Minibinder design against a DUF4252 domain-containing protein

Target, a DUF4252 domain-containing protein from Bacteroidota: MRKITLLGIFIPILSFAQIDNKIEGLTLDMPCELEYTRNLGNQNNYACVVQDNNDRIKQYSVTVQNLFEDMNGLDQETLKAYKDQFLKTAKENATSNGEKTESIVLPNGQKALKIESYLTYSGHKFLNTSIVFLYKQKSFIVNLTTNDLEKSNNLTNRIKIK

Starting binder: MPNPFLNVRILLYDDDDGNVVIAIHIRAGPHQVVYEADSGDLDPDDDLEDIKDKLKDLIDKIKEDGDPDSKELAEKLEEVLEEIEEILEEVKEQ

Here is the predicted structure of the unmutated complex.
């Protein structure tokens, strides 16, 4: 595997059964160690890739952005309304892009949005799954991009929020 | 500011022929761009111009809304374009 690296590193990472990654206050159970790659458009990006000998690729990534407004001073009703509107707008945008959406609840009871789409790169079909949510003054997008289309992914269960 | 969702993802992988593929997926509000290039066929002038054109079209669409959130998103996308130019140069040098 040649080391042409996304934002500095493309590493053939040994797959582990489970690794708890701590990313900006979020704990993620991933089969590889998420590493900071680059700030793109005021968003911190973290990624790791698992690629086997049969050209099956799984890229796990996390995009984190600090929210523009200070939410610490908001009462609970206003905070809930802001989060609901945030997820509603994300759903409308994803639907406009032709992506499949599903409103979900994370293990801690928090609302999130699951977005699924198929992308084609060089004639190869990839499934992209994104889980979008607000947590601790930040927006998170947890993503899995894979050409292993015969297996369901369980990206939601990898997100451990206390 | 309900959705300035700017999500830029870059995937590097080996295809069946051993060539490295760079794929870029950008979500910006209700818009998205997908771009890809094979490193073996990378022509920096042509490939960079293609992603620039796609991003400029996206920026123009976002500016049509005219509100302050759309203007801020467009400014961030211009920054992303500069960062992508740097990334493509790094990939070519490897």
């Amino acid at each position: 595997m040649r080391k042409i690296t996304l934002l500095g590193i493309f590493i053939p990472i040994l797959s582990f059964a489970q690794i708890d990654n701590k990313i900006e206050g979020l704990t993620l159970d991933m089969p590889c160690e998420l590493e900071y790659t680059r700030n793109l458009g005021n968003q911190n990006n973290y990624a790791c890739v698992v690629q086997d000998n049969n050209d099956r690729i799984k890229q796990y990534s996390v995009t984190v952005q600090n929210l523009f407004e200070d939410m610490n001073g908001l009462d609970q009703e206003t905070l809930k309304a802001y989060k609901d509107q945030f997820l509603k707008t994300a759903k409308e945008n994803a639907t406009s892009n032709g992506e499949k959406t599903e409103s979900i609840v994370l293990p801690n009871g928090q609302k999130a949005l699951k977005i699924e789409s198929y992308l084609t790169y060089s004639g190869h079909k990839f499934l992209n799954t994104s889980i979008v949510f607000l947590y601790k003054q930040k927006s998170f997008i947890v993503n899995l991009t894979t050409n292993d289309l015969e297996k369901s992914n369980n990206l939601t269960n990898r997100i451990k929020i206390k | 500011m309900p959705n300035p969702f700017l999500n830029v993802r870059i995937l590097l992988y080996d295809d069946d022929d051993g060539n490295v593929v760079i794929a870029i997926h950008i979500r910006a509000g209700p818009h998205q761009v997908v771009y890809e290039a094979d490193s073996g066929d990378l022509d920096p002038d042509d490939d960079l111009e293609d992603i620039k054109d796609k991003l400029k079209d996206l920026i123009d669409k976002i500016k049509e809304d005219g509100d302050p959130d759309s203007k801020e998103l467009a400014e961030k996308l211009e920054e992303v374009l500069e960062e992508i130019e740097e990334i493509l140069e790094e990939v070519k040098e490897q």

All structures and binding outcomes described here were predicted computationally, not measured.

Candidate 1 combined I10M, G29H and Q32H. Binder Ile10 had rested against target Leu6 and made a backbone hydrogen bond to Gln59, Gly29 had grazed target Asn93 and Asn97, and Gln32 had bonded to the latter's backbone. The set was predicted to be severely damaging, leaving the starting design as the incumbent. No reliable binding pose emerged, so no single mutation could be blamed.

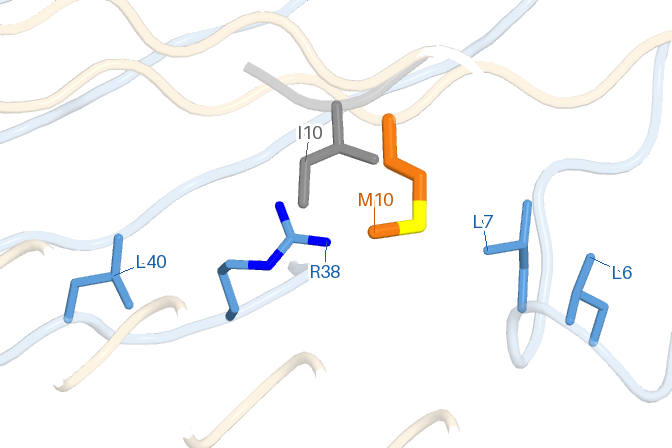
I10M near target Leu6, Leu7, Arg38 and Leu40, with the old side chain gray, the new one orange and target residues blue. Throughout, dashed lines are the polar contacts of just the one model drawn; only those that persist from model to model count as bonds in the text.

Candidate 2 carried D15K, in the binder's first strand, where Asp15 had made no lasting target contact. It was predicted to be tolerated, with essentially unchanged binding, and was not kept. The lysine only brushed target Ser122, probably too lightly for the charge reversal to matter.

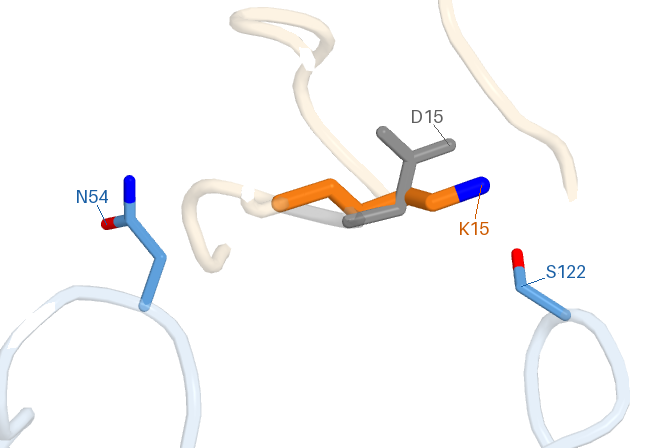
D15K with target Asn54 and Ser122.

Candidate 3 introduced N7F in the same strand. Binder Asn7 had hydrogen-bonded to target Thr63 and lain against Ile141. The mutant was predicted to bind far more weakly and was dropped. It could not be placed confidently on the target; phenylalanine cannot make that hydrogen bond and may have been too bulky.

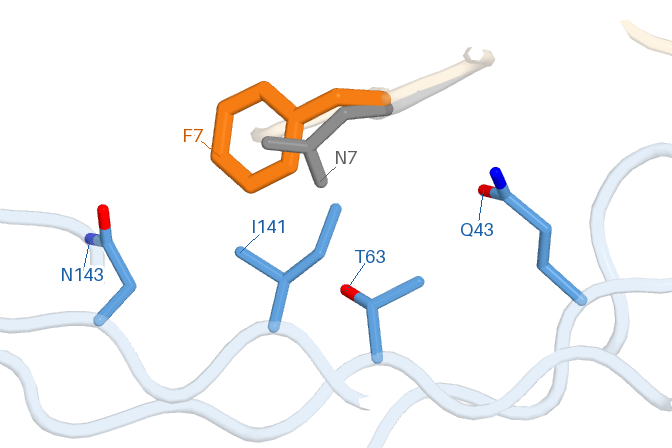
N7F among target Gln43, Thr63, Ile141 and Asn143.

Candidate 4 joined M1F, P2I and R9N. Binder Met1 had skimmed target Tyr82, Pro2 had lacked a steady partner, and first-strand Arg9 had hydrogen-bonded to target Asn128 and Thr145 while touching Asn143. Predicted to stabilize the complex, the trio became the incumbent. Asn9 bonded to target Gln59 and Thr145, Ile2 met target Gln85, and Phe1 made no stable contact. Binder Glu83 also traded a hydrogen bond to target Gly41 for a salt bridge with Arg38. A compact polar residue at 9 or extra terminal packing could have helped.

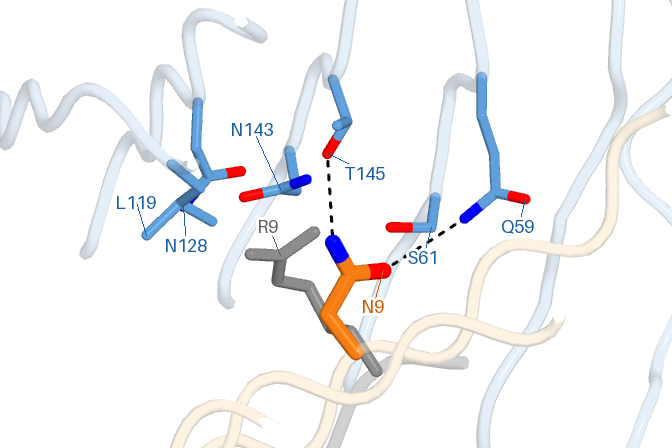
R9N with target Gln59, Asn128, Asn143 and Thr145.

Candidate 5 paired E36D with K61Q. In the binder's third strand, Glu36 had leaned on target Tyr121 and bonded to the Ser122 backbone; helical Lys61 had no regular target contact. The pair was predicted to be advantageous and was carried forward. Asp36 preserved both interactions and added another hydrogen bond to target Ser122, while Gln61 remained unengaged. The shorter acid was the likelier contributor, though it was not tested alone.

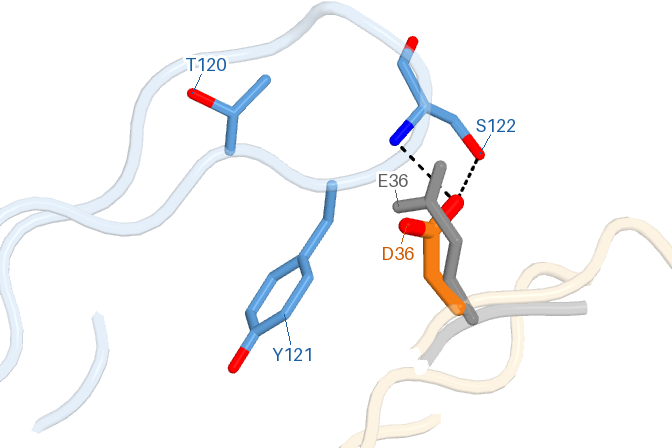
E36D beside target Thr120, Tyr121 and Ser122.

Candidate 6 made the first-strand mutation L11R, where binder Leu11 had nestled against target Gln59 and Phe126. Arginine was predicted to destabilize the complex greatly, and leucine stayed. No dependable pose was found, plausibly because a long, charged side chain fitted poorly against this partly aromatic surface.

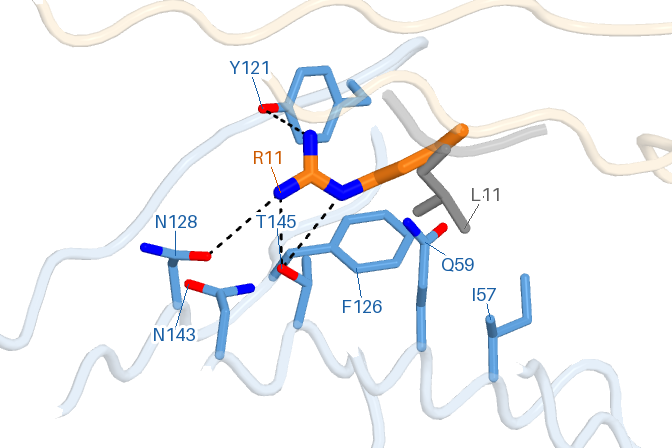
L11R with target Ile57, Gln59, Tyr121 and Phe126.

Candidate 7 placed P30D in a binder loop, where proline had touched target Asn93. It was predicted to bind more tightly and replaced the incumbent. Asp30 hydrogen-bonded to target Asn93 and contacted Ser96. A polar partner for this polar stretch of helix apparently outweighed the loss of hydrogen bonds to target Tyr121 and Gln65 elsewhere.

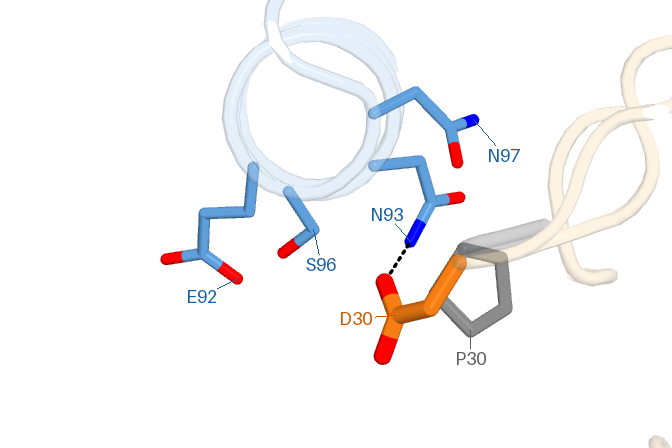
P30D alongside target Glu92, Asn93, Ser96 and Asn97.

Candidate 8 altered the binder's second strand with H25E and R27A. His25 had sat against target Leu119, and Arg27 had formed a salt bridge with target Glu99 and a hydrogen bond to Ser130. The pair was predicted to be highly damaging and was discarded. Ala27 lost both interactions, while Glu25, despite bonding to target Asn128, brought negative charge near Glu99. Exchanging attraction for repulsion was the likely cost.

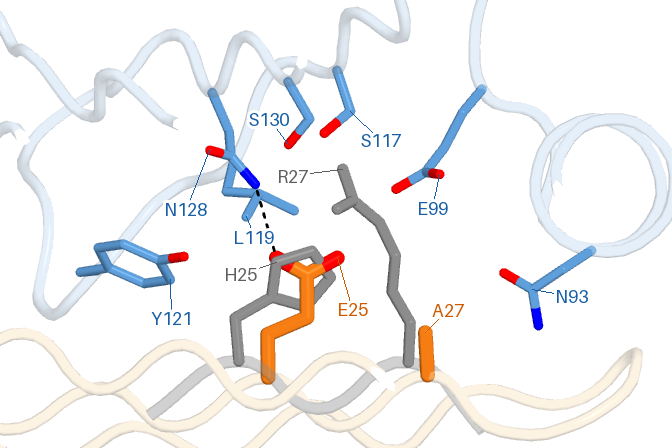
H25E and R27A with target Glu99, Leu119, Asn128 and Ser130.

Candidate 9 carried D36P, replacing the binder aspartate that touched target Tyr121 and hydrogen-bonded to Ser122. Binding was predicted to be weaker, so Asp36 remained. Proline made only glancing contact with target Thr120 and Tyr121, and binder Val34 lost its hold on Tyr121. Besides removing hydrogen bonds, proline may have distorted the strand.

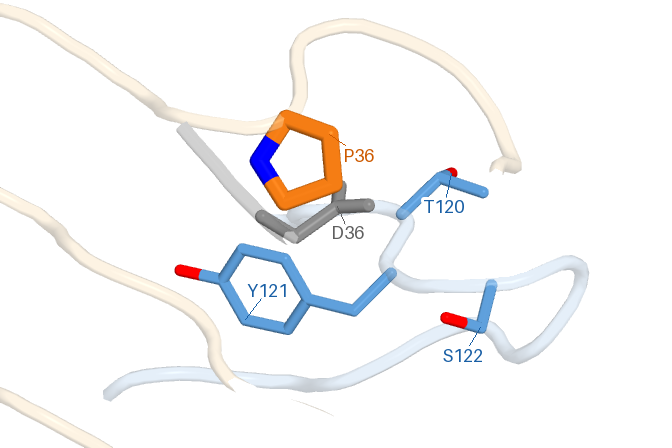
D36P near target Thr120, Tyr121 and Ser122.

Candidate 10 combined F1M, L6E, K76A and I87L. In the incumbent, Phe1 contacted target Tyr82 and Gln85, Leu6 packed and backbone-bonded to target Gln43, and helical Lys76 and Ile87 met target Gly41 and Arg38, respectively. These mutations were predicted to destabilize the complex strongly and were rejected. Met1 retained only Tyr82, Glu6 kept only its backbone bond, Ala76 shifted to target Leu40, and Leu87 disengaged. Packing losses at several sites probably added up.

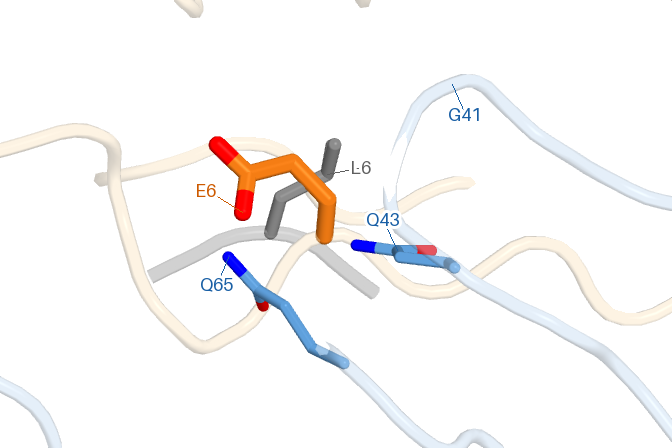
L6E with target Gly41, Gln43 and Gln65.

Candidate 11 coupled D15K with D57E, at two binder positions lacking persistent target contacts. The pair was predicted to be tolerated without real benefit, and the incumbent stood. Neither new side chain engaged the target. Added packing on target Tyr121 and Ser122 may have offset a lost salt bridge between binder Glu86 and target Arg38.

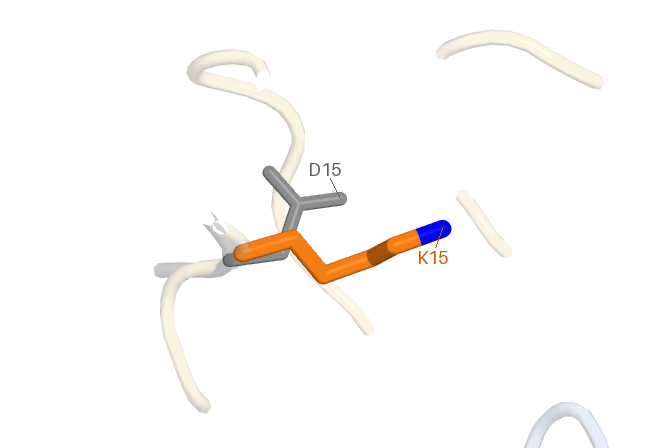
D15K, with no target residue near enough to draw.

Candidate 12 comprised F5R, D30Q, E83P and E90F. Binder Phe5 had lodged among target Ala90, Asn93, Ile115, Val132 and Ile141, Asp30 had bonded to target Asn93, and both glutamates had salt-bridged to target Arg38. The candidate was predicted to bind much more weakly and was set aside. Arg5 retained only Ile141, Gln30 lost the hydrogen bond, and both salt bridges disappeared. Charge in a largely hydrophobic patch and proline within a helix were also plausible causes, but could not be separated.

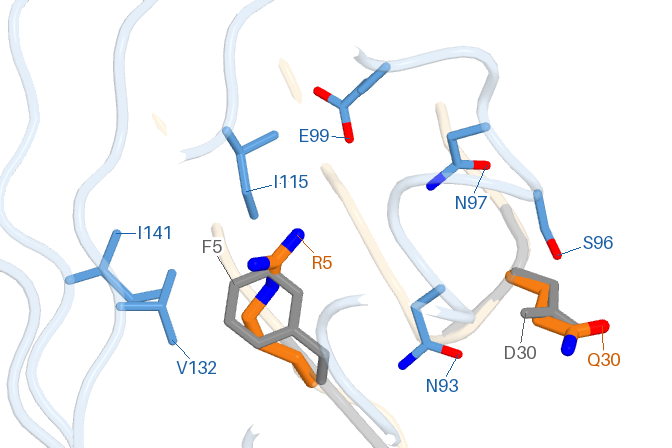
F5R and D30Q with target Asn93, Ser96, Ile115, Val132 and Ile141.

Candidate 13 paired H25Y with V80S. Binder His25 had contacted target Leu119, and Val80, in the second helix, had met target Leu40. A large destabilization was predicted, and neither mutation was kept. Without a trustworthy pose the cause stayed uncertain: tyrosine might have crowded its site, or serine might have weakened hydrophobic packing.

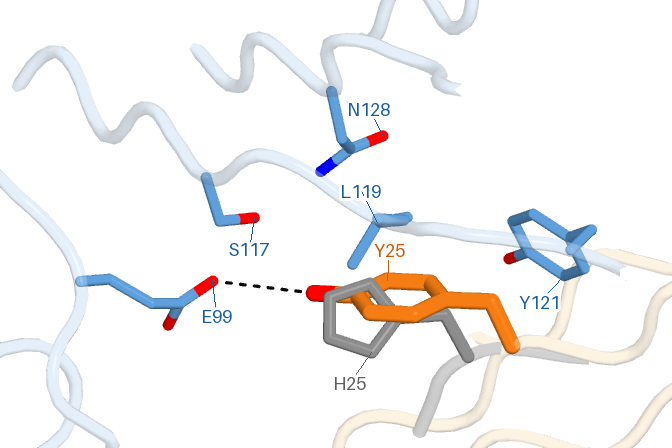
H25Y among target Glu99, Ser117, Leu119, Tyr121 and Asn128.

Candidate 14 brought together F1L, N3P, D15K and A23G. Binder Phe1 had lain on target Tyr82 and Gln85, Asn3 had grazed target Gln65, Asp15 had been unengaged, and Ala23 had touched target Tyr121. The combination was predicted to be advantageous and became the incumbent. Leu1, Pro3 and Gly23 made only faint contacts, but binder Lys15 and Tyr13 reached target His124, and binder Leu11 and Val21 met target Tyr121. Hydrogen bonds to target Asn97 and Ser122 were partly lost. Glycine may have let the sheet settle around Tyr121, although no mutation could be credited alone, and D15K had previously been neutral.

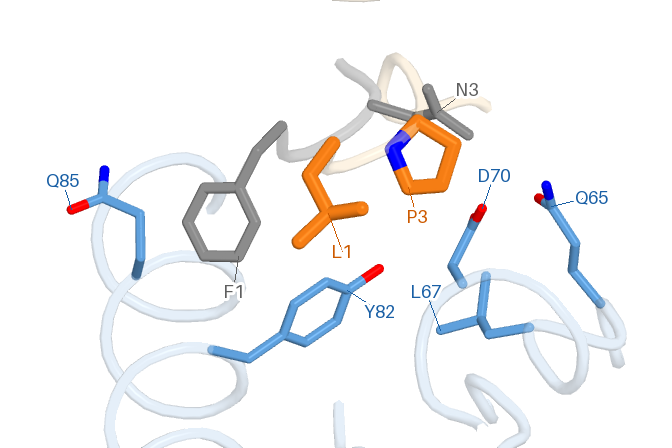
N3P and F1L with target Gln65, Leu67, Asp70, Tyr82 and Gln85.

Candidate 15 introduced D16T in a binder loop, where Asp16 lay close to the similarly charged target Asp55. The mutation was predicted to be damaging and was not adopted. Thr16 scarcely reached Asp55, and hydrogen bonds around target Asn97 rearranged. Removing a repulsion would ordinarily help, so the contacts did not explain this result.

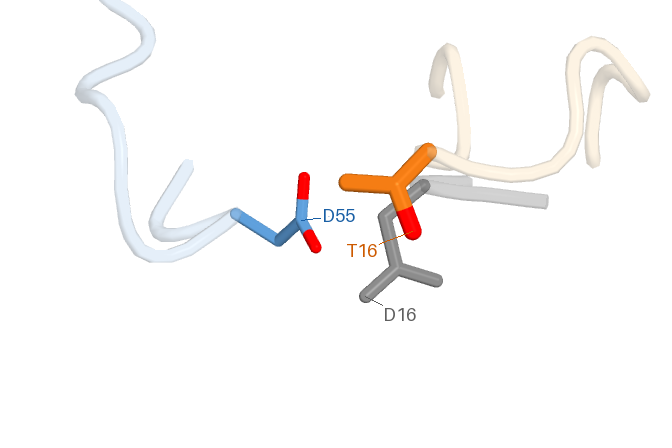
D16T beside target Asp55.

Candidate 16 combined H25L and Q32L. Binder His25 had rested on target Leu119, and Gln32 on target Asn97 and Glu99. It was predicted to bind far more weakly, and the incumbent held. Both leucines preserved those contacts, and Leu25 added target Asn128, so the contacts offered no clear explanation. Covering polar target groups with nonpolar side chains may have been costly.

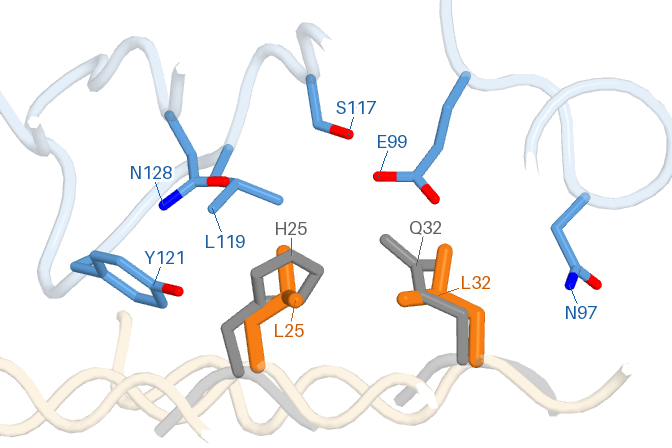
H25L and Q32L with target Asn97, Glu99, Leu119 and Asn128.

The best design was candidate 14, which built on candidates 4, 5 and 7 and was predicted to bind far more tightly than the start, with a confidently modelled interface. Its net mutations were M1L, P2I, N3P, R9N, D15K, A23G, P30D, E36D and K61Q.

Final binder: LIPPFLNVNILLYDKDDGNVVIGIHIRAGDHQVVYDADSGDLDPDDDLEDIKDKLKDLIDQIKEDGDPDSKELAEKLEEVLEEIEEILEEVKEQ

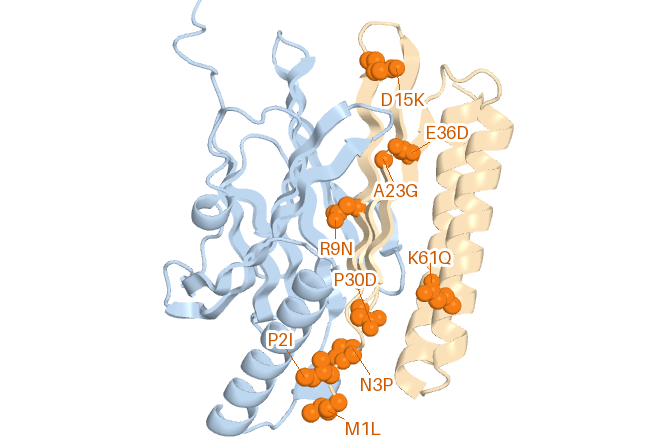
The final complex, with the target pale blue, the binder pale orange and side chains that differ from the start as orange spheres.

Overall, the predictions favored a first strand held by backbone hydrogen bonds from binder Leu6 and Ile10 to target Gln43 and Gln59, surrounded by hydrophobic packing. Binder Ile2 met target Tyr82 and Phe86, Phe5 covered target Val132 and Ile141, and Val8 and Val80 met target Leu40. Binder Leu11, Tyr13, Val21 and Val34 gathered around target Tyr121, His124 and Phe126.

Elsewhere, the favored binders carried compact polar residues: asparagine at 7 and 9, aspartate at 30 near target Asn93 and Asn97, and aspartate at 36 beside target Ser122. They also kept Arg27 opposite target Glu99 and His25 against target Leu119, though these were only changed alongside other mutations. Single mutations argued against aromatic bulk at binder position 7, arginine at 11, threonine at 16 and proline at 36. Combined mutations suggested, less certainly, avoiding charge at 5, an acid near target Glu99, and disruption of the second helix's contacts with target Arg38 and Leu40.